# A minibinder interface on a DUF3297 family protein

A proline, set in a loop between an aspartate and an arginine, marks the site studied here on a DUF3297 family protein from Rugamonas. Nearby lie a helix bearing valine, leucine and glutamine, a glutamate on a strand, and further charged loops. The binder was an 80-residue miniprotein that presented a four-stranded sheet to this surface. All structures were computer models, and all effects on binding were predicted from them rather than measured.

Target sequence: MNDTSTLPPLPDRLSVDPRSPFHNVDVLQNDIGIKINDKERRDVEEYCVSEGWIKVAAGKTLDRKGRPMLIKLTGRVEVFYK

Starting binder sequence: SKMTVEEIIEAVKKIMEKYPNEPEVYENFEFSDDIRLSIEKVGGTWYFGLRKDGRLVEFSASNDVDEFLKKLREALEKYQ

Co-folded model of the target and the binder:
């Protein structure tokens, strides 16, 4: 769809949480694909490619701001724009 | 206390109108038994997250209120 030269580079680490130092609104305005061990996940709250992990909800419980407790899953992470 | 798509859109519009200059806004909605919506404003940008059984299924961030509301409606309609 878009020329890749018009998109910001995907960062090594990214969080959907706007209070995280790894939040990036320019990136998050785009549809992002994330794979761990060659399987795409659509429930990723945060990733880090260089350290090889993603963070996803640990269970159904949400805090008073509507955010879940997170669990780290380790593996080979790949990220791409859709 | 589950809300319809239109009730949520109207509630979000009222929040935006009430807090135009607030640096941070937080609100949560029960869309269905297993789907919760979070709405946030941080740094002049609006965010929403839809979570089904705690797991993120839709997310958007936008500096444009009209674009934000359009994406929010589309996301809610997908899960109604």
């Amino acid at each position: 769809m878009n020329d890749t030269s018009t998109l910001p580079p995907l960062p090594d680490r990214l969080s959907v949480d706007p209070r995280s130092p790894f939040h990036n609104v320019d990136v998050l305005q785009n549809d992002i694909g994330i794979k761990i061990n060659d399987k795409e996940r659509r429930d990723v709250e945060e990733y880090c490619v260089s350290e090889g992990w993603i963070k996803v909800a640990a269970g159904k419980t949400l805090d008073r701001k509507g955010r879940p407790m997170l669990i780290k899953l380790t593996g080979r992470v790949e990220v791409f724009y859709k | 206390s589950k809300m319809t798509v239109e009730e949520i859109i109207e509630a979000v519009k009222k929040i935006m109108e009430k807090y135009p200059n607030e640096p941070e806004v937080y609100e949560n909605f029960e869309f269905s038994d297993d789907i919760r919506l979070s709405i946030e404003k941080v740094g002049g940008t609006w965010y929403f997250g839809l979570r089904k059984d705690g797991r993120l299924v839709e997310f958007s961030a936008s500096n444009d209120v009209d674009e934000f509301l359009k994406k929010l409606r589309e996301a809610l309609e997908k899960y109604q």

Each trial mutated the best design so far, called the parent. Mutations always refer to the binder.

## The binder's helices and fourth strand

Trial 1 introduced K13R, and the predicted result was a loss of binding. Neither lysine nor arginine at this position in the first helix made steady contact with the target, so the contacts did not explain the loss.

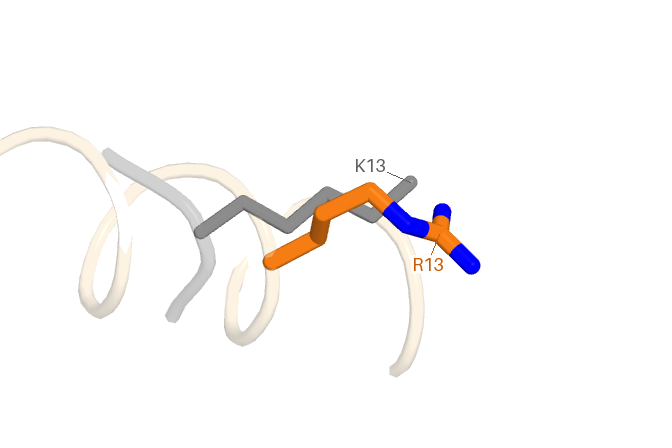
K13R, with no target residue near enough to draw; close-ups show old side chains in gray, new ones in orange and target residues in blue. Throughout, dashed lines are the polar contacts of just the one model drawn; the text follows the consensus of the predictions, so the two can differ.

The L56N variant of trial 2 was predicted to bind far worse. On strand 4, leucine had rested against the target's V16, D43 and E45, whereas the variant could not be placed reliably. Asparagine is similar in size but polar, which suggested that covering V16 called for a nonpolar side chain.

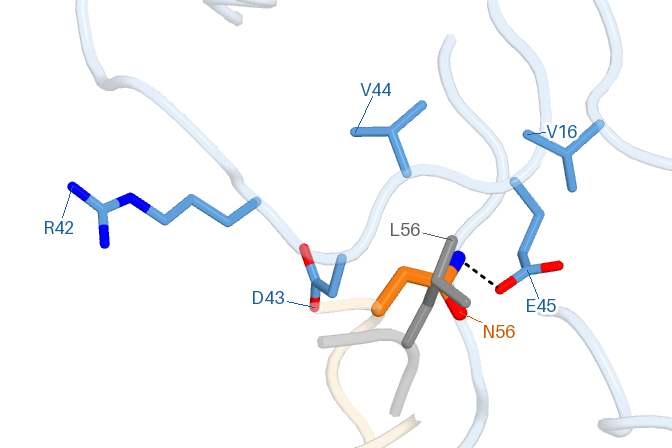
L56N beside target residues V16, D43 and E45.

Checked in silico, A61K looked like a large downgrade in trial 3. The strand 4 alanine had only grazed the target's V25, L28 and Q29, and no convincing complex emerged with lysine. A long, charged side chain may have been hard to accommodate in these surroundings.

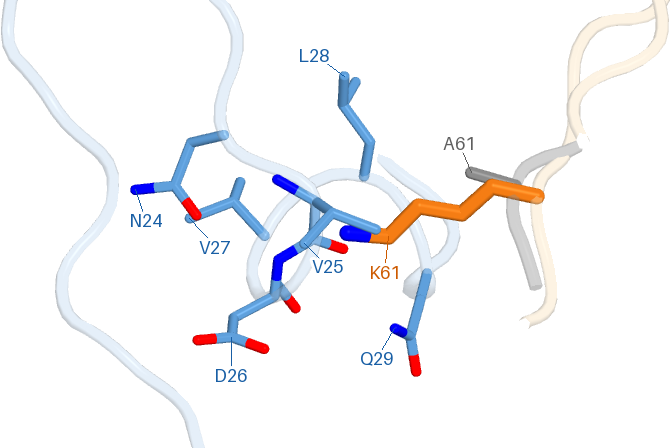
A61K laid onto the parent's pose, near target residues V25, L28 and Q29.

Taken together, R51I/G54W/K71Q appeared strongly to disfavor predicted binding in trial 4, and left the pose undefined. R51, on strand 3, had formed a salt bridge with the target's E45, hydrogen-bonded to the backbone of G66 and leaned on P68. Isoleucine could supply neither polar bond. Tryptophan also added bulk where the loop glycine had skimmed the target around K60, while K71, in the second helix, had only brushed the target's Q29. These effects could not be separated.

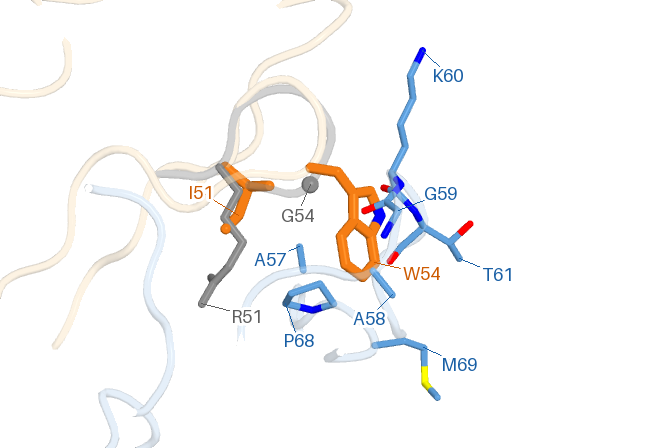
G54W and R51I laid onto the parent's pose, near target residues A57, K60 and P68.

## The sheet opposite the proline loop

When the binder took on I39V/E40Q/S60D in trial 5, predicted binding improved, and this variant became the parent. On strand 2, E40 had formed salt bridges with the target's R19 and R67. Glutamine instead lay against P18 and hydrogen-bonded to R67. Position 39 made no steady contact before or after, and D60, on strand 4, came just within reach of the target's Q29.

The binder's Y26 also moved from the target's R19 and K65 onto G66 and R67, gaining a hydrogen bond to the G66 backbone. A neutral amide may have suited a spot between a proline ring and an arginine, although no single mutation could be credited.

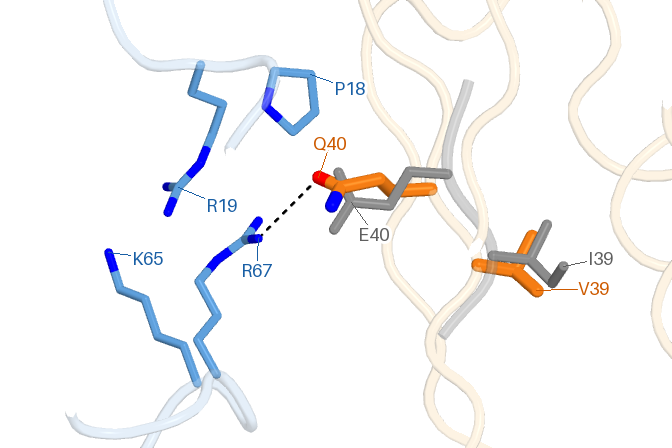
E40Q and I39V, with target residues P18, R19, K65 and R67.

The V42I/R51Y/A61G variant of trial 6 was expected to bind much more weakly, and it found no dependable pose. In the parent, V42 on strand 2 touched the target's P18, R51 paired with E45, and the backbone of A61 hydrogen-bonded to Q29. Added bulk at the proline, the missing charge or a more flexible strand could each have contributed.

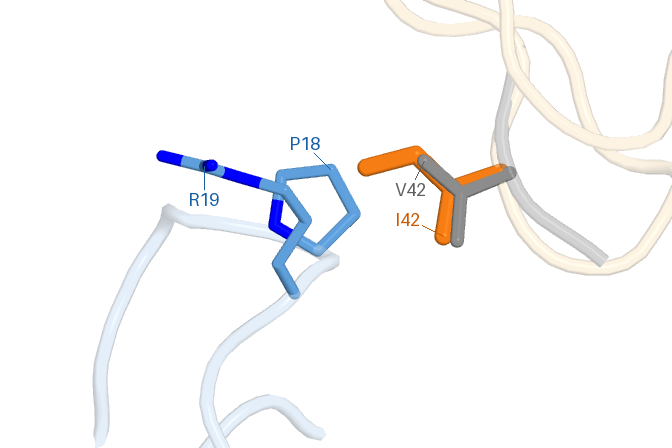
V42I laid onto the parent's pose, beside target residues P18 and R19.

In trial 7, modelling marked Y26W/R36Q/Y47I as a severe downgrade, with the binder's position left uncertain. Y26, on strand 1, had covered the target's G66 and R67, and R36, on strand 2, had lain against L62. Y47, on strand 3, had contacted P18 and hydrogen-bonded to H23. Aromatic rings pack well on proline, and isoleucine offered neither ring nor hydroxyl, but its share of the loss was unknown.

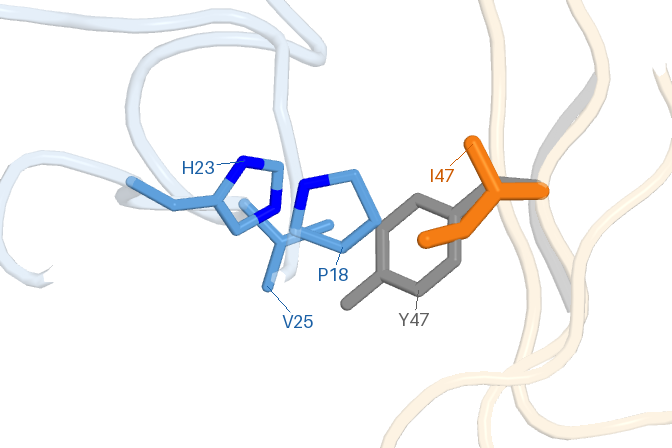
Y47I laid onto the parent's pose, with target residues P18, H23 and V25.

## The fourth strand and its target partners

As a pair, A61K/E74K appeared to disfavor predicted binding in trial 8. K61 reached the target's V25 in place of alanine's backbone bond to Q29, while position 74, in the second helix, had no steady contact either way. The pose shifted, and the binder's E24 gained a salt bridge with the target's R67. However, Y26 lost its bond to the target's G66, R36 left L62, and Y47 no longer rested on H23. The binder's R55 also approached the like-charged target residue R42.

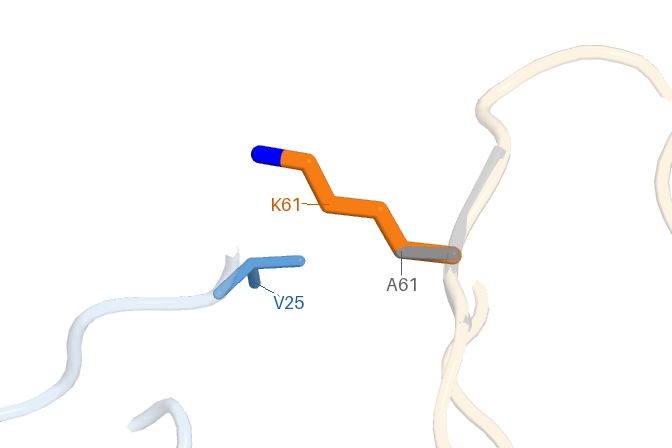
A61K beside target residue V25, with the old binder laid onto the new pose.

With L56Y, in trial 9, the predicted result was a large loss of binding. Leucine had sat on the target's V16, and tyrosine gave no credible arrangement. Considered alongside L56N, this implied that the position needed both nonpolar character and moderate size.

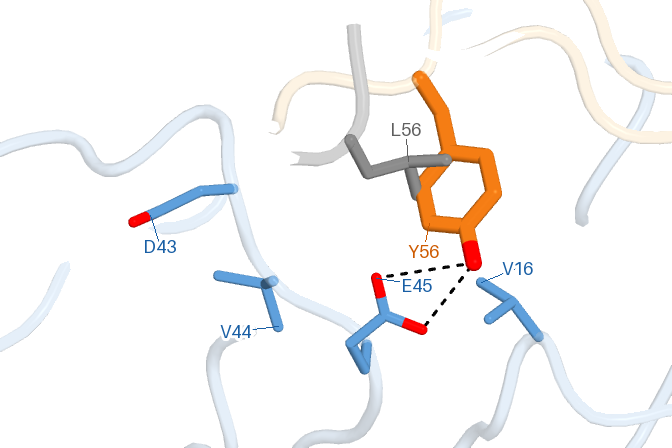
L56Y with target residues V16, D43, V44 and E45.

## Position 40 and the arginine-bearing loops

The Q40F/D53A variant of trial 10 bound far worse in the prediction, without settling in one place. Phenylalanine might have covered the target's P18 but could not reproduce glutamine's hydrogen bond to R67. The loop residue D53 had only fringed the target's G59 and K60, though its removal may also have mattered.

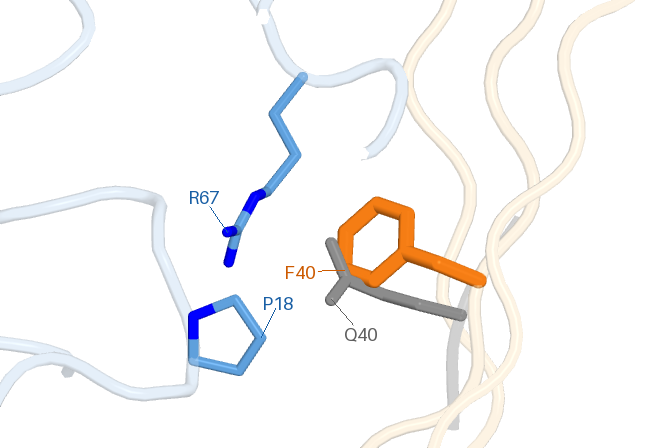
Q40F beside target residues P18 and R67.

Examined computationally in trial 11, Q40I/R51F looked like a major downgrade, and its docking was unresolved. Nonpolar side chains replaced the partners of two charged target residues, R67 and E45. Covering those charges without hydrogen bonds would plausibly have been costly.

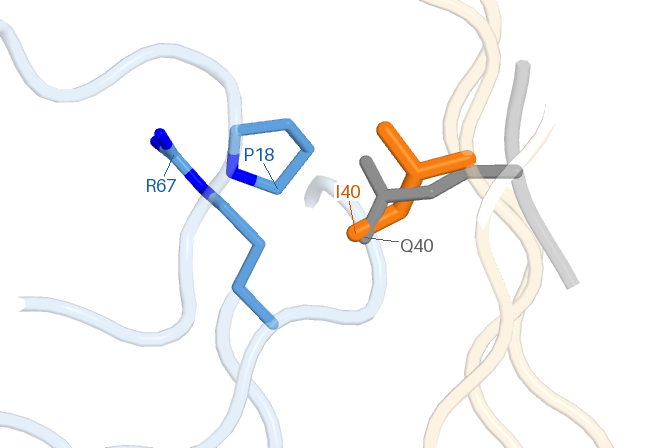
Q40I beside target residues P18 and R67.

Taken as a set, Y26N/Q40A/D60K appeared to weaken predicted binding in trial 12. N26 touched the target's K65 instead of G66 and R67, and A40 lost glutamine's hold on P18 and R67. K60 of the binder hydrogen-bonded to the backbone of the target's Q29, and E24 formed salt bridges with the target's R19 and K65. Meanwhile, the binder's N28 exchanged the target's G66 backbone for that of D63, and A61 lost its bond to Q29. The new polar contacts apparently did not compensate.

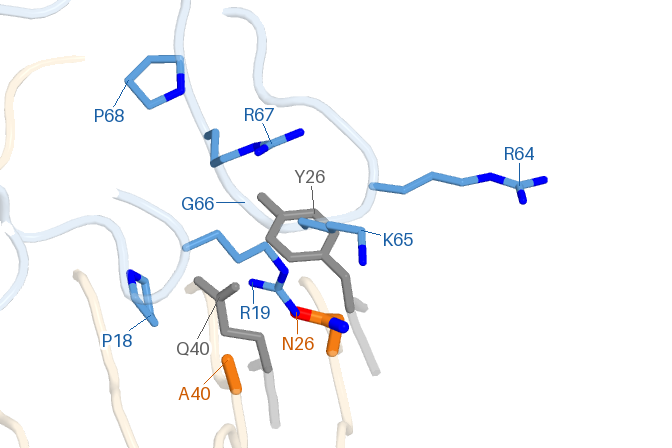
Y26N and Q40A, with target residues including P18, K65, G66 and R67.

## The third and fourth strands

When the parent took on A61K alone in trial 13, the prediction was a loss of binding. Lysine again traded the backbone bond to the target's Q29 for contact with V25, and the binder shifted. It gained contacts with the target's R19, R67 and P68, but lost the bonds from Y26 to G66 and from Q40 to R67, along with R36's contact on L62. E74K had therefore not been necessary for the decline in trial 8.

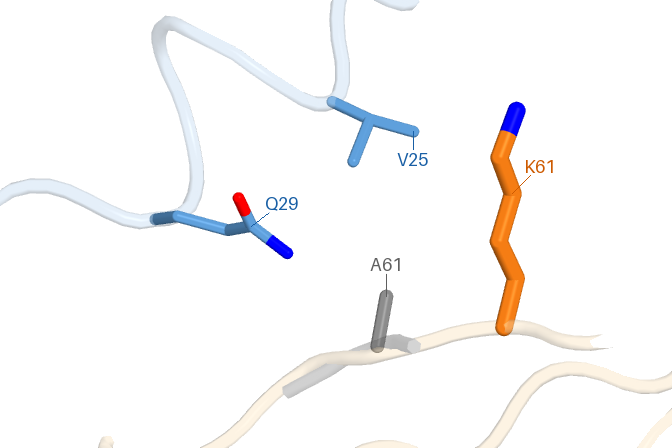
A61K with target residues V25 and Q29.

The Y47H/F59D variant of trial 14 was computed to bind far worse and yielded no trustworthy complex. Histidine shortened the side chain that met the target's P18 and H23. Aspartate put a charge where F59, on strand 4, had covered the target's V16 and L28, probably a poor match for those hydrocarbon side chains.

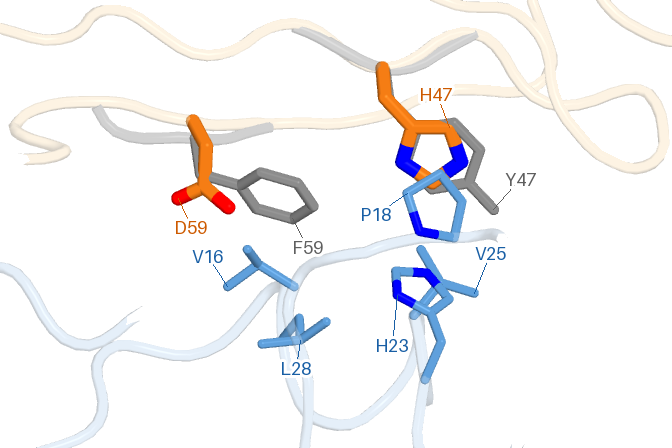
F59D and Y47H laid onto the parent's pose, with target residues V16, P18, H23, V25 and L28.

In trial 15, V42F/D53K/L56R looked like a steep downgrade in silico, with no well-defined binding mode. It enlarged the residue on the target's P18, reversed a charge near the target's K60 and replaced the leucine on V16 with arginine. The last change fitted the pattern at position 56, although any of the three might have been responsible.

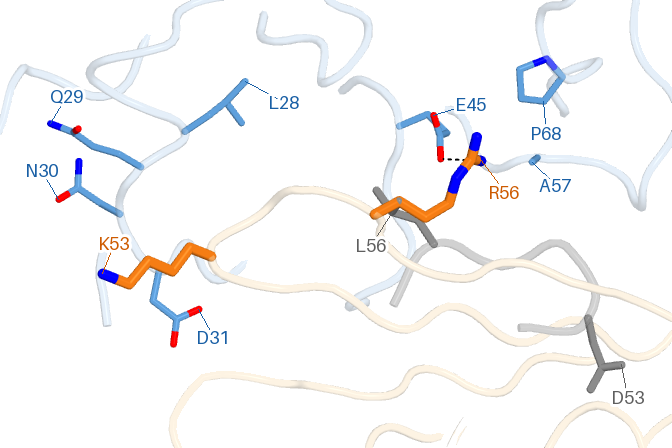
L56R and D53K, with target residues including L28, D31, E45 and P68.

In combination, F59I/A61K appeared strongly to favor predicted binding in trial 16, and the variant became the parent. Whereas phenylalanine had covered the target's V16 and L28, I59 packed against L28 and Q29 and hydrogen-bonded to Q29 through its backbone. K61 rested on the target's V25. In the shifted pose, the binder's V42 reached the target's R19, and R55 paired with D31 while nearing the like-charged R42. The bond from Y26 to the target's G66 was lost, as was the packing of R36 on L62 and Y47 on H23.

Because A61K alone had lowered predicted binding on the same parent, F59I made the difference here. The smaller isoleucine may have let strand 4 settle against the target's helix, replacing the Q29 bond lost at position 61. F59I was never tested alone.

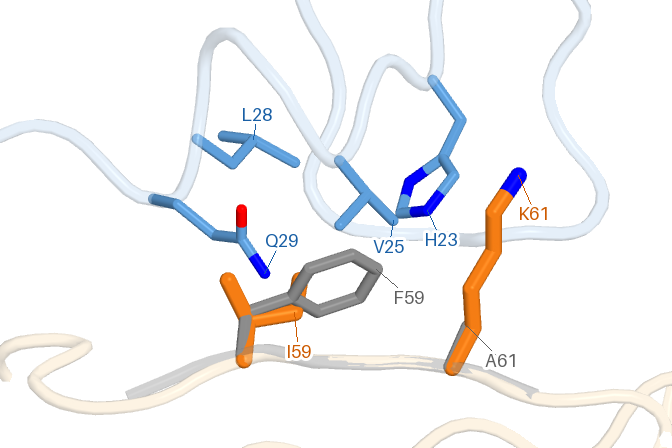
F59I and A61K with target residues H23, V25, L28 and Q29, the old binder laid onto the new pose.

With G49A, in trial 17, the predicted result was an improvement in binding, and the mutation was retained. Neither residue at this strand 3 position made steady contact with the target, so the contacts offered no explanation. Alanine may have steadied the sheet, being less flexible than glycine.

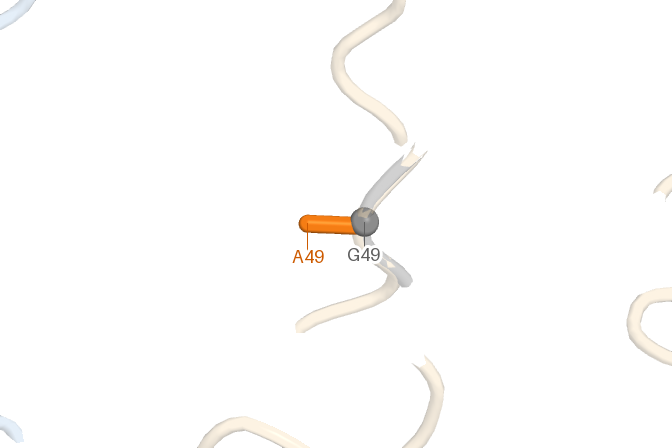
G49A, with no target residue close enough to be drawn.

## The interface as a whole

The best design carried I39V/E40Q/G49A/F59I/S60D/A61K. It was predicted to bind far better than the starting design, with a confidently modelled interface.

Final binder sequence: SKMTVEEIIEAVKKIMEKYPNEPEVYENFEFSDDIRLSVQKVGGTWYFALRKDGRLVEIDKSNDVDEFLKKLREALEKYQ

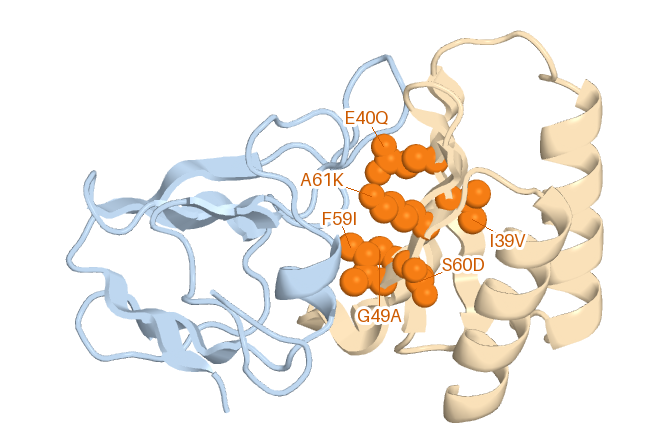
The final complex, with the target in pale blue, the binder in pale orange and side chains that differ from the start as orange spheres.

The predictions favored medium-sized aliphatic residues over the target's nonpolar patch, with L56 on V16 and L28, and I59 on L28 and Q29. The backbone of I59 and the neighboring D60 hydrogen-bonded to the target's Q29. K61 lay on the target's V25, but was part of an improvement only alongside I59.

Around the target's P18, the favored design placed a compact V42, an aromatic Y47 and a neutral, polar Q40 that also bonded to R67. Its Y26 and N28 held the target's G66 loop, and R51 supplied a positive partner for E45. Most of these positions were varied only in combination, so their individual importance remained uncertain.

The predictions argued most directly against a polar or bulky aromatic residue at position 56, and against lysine at 61 while phenylalanine remained at 59. More tentatively, they disfavored a negative charge at 59, larger residues at 42, replacing the tyrosines at 26 and 47, and nonpolar residues at 40 or 51.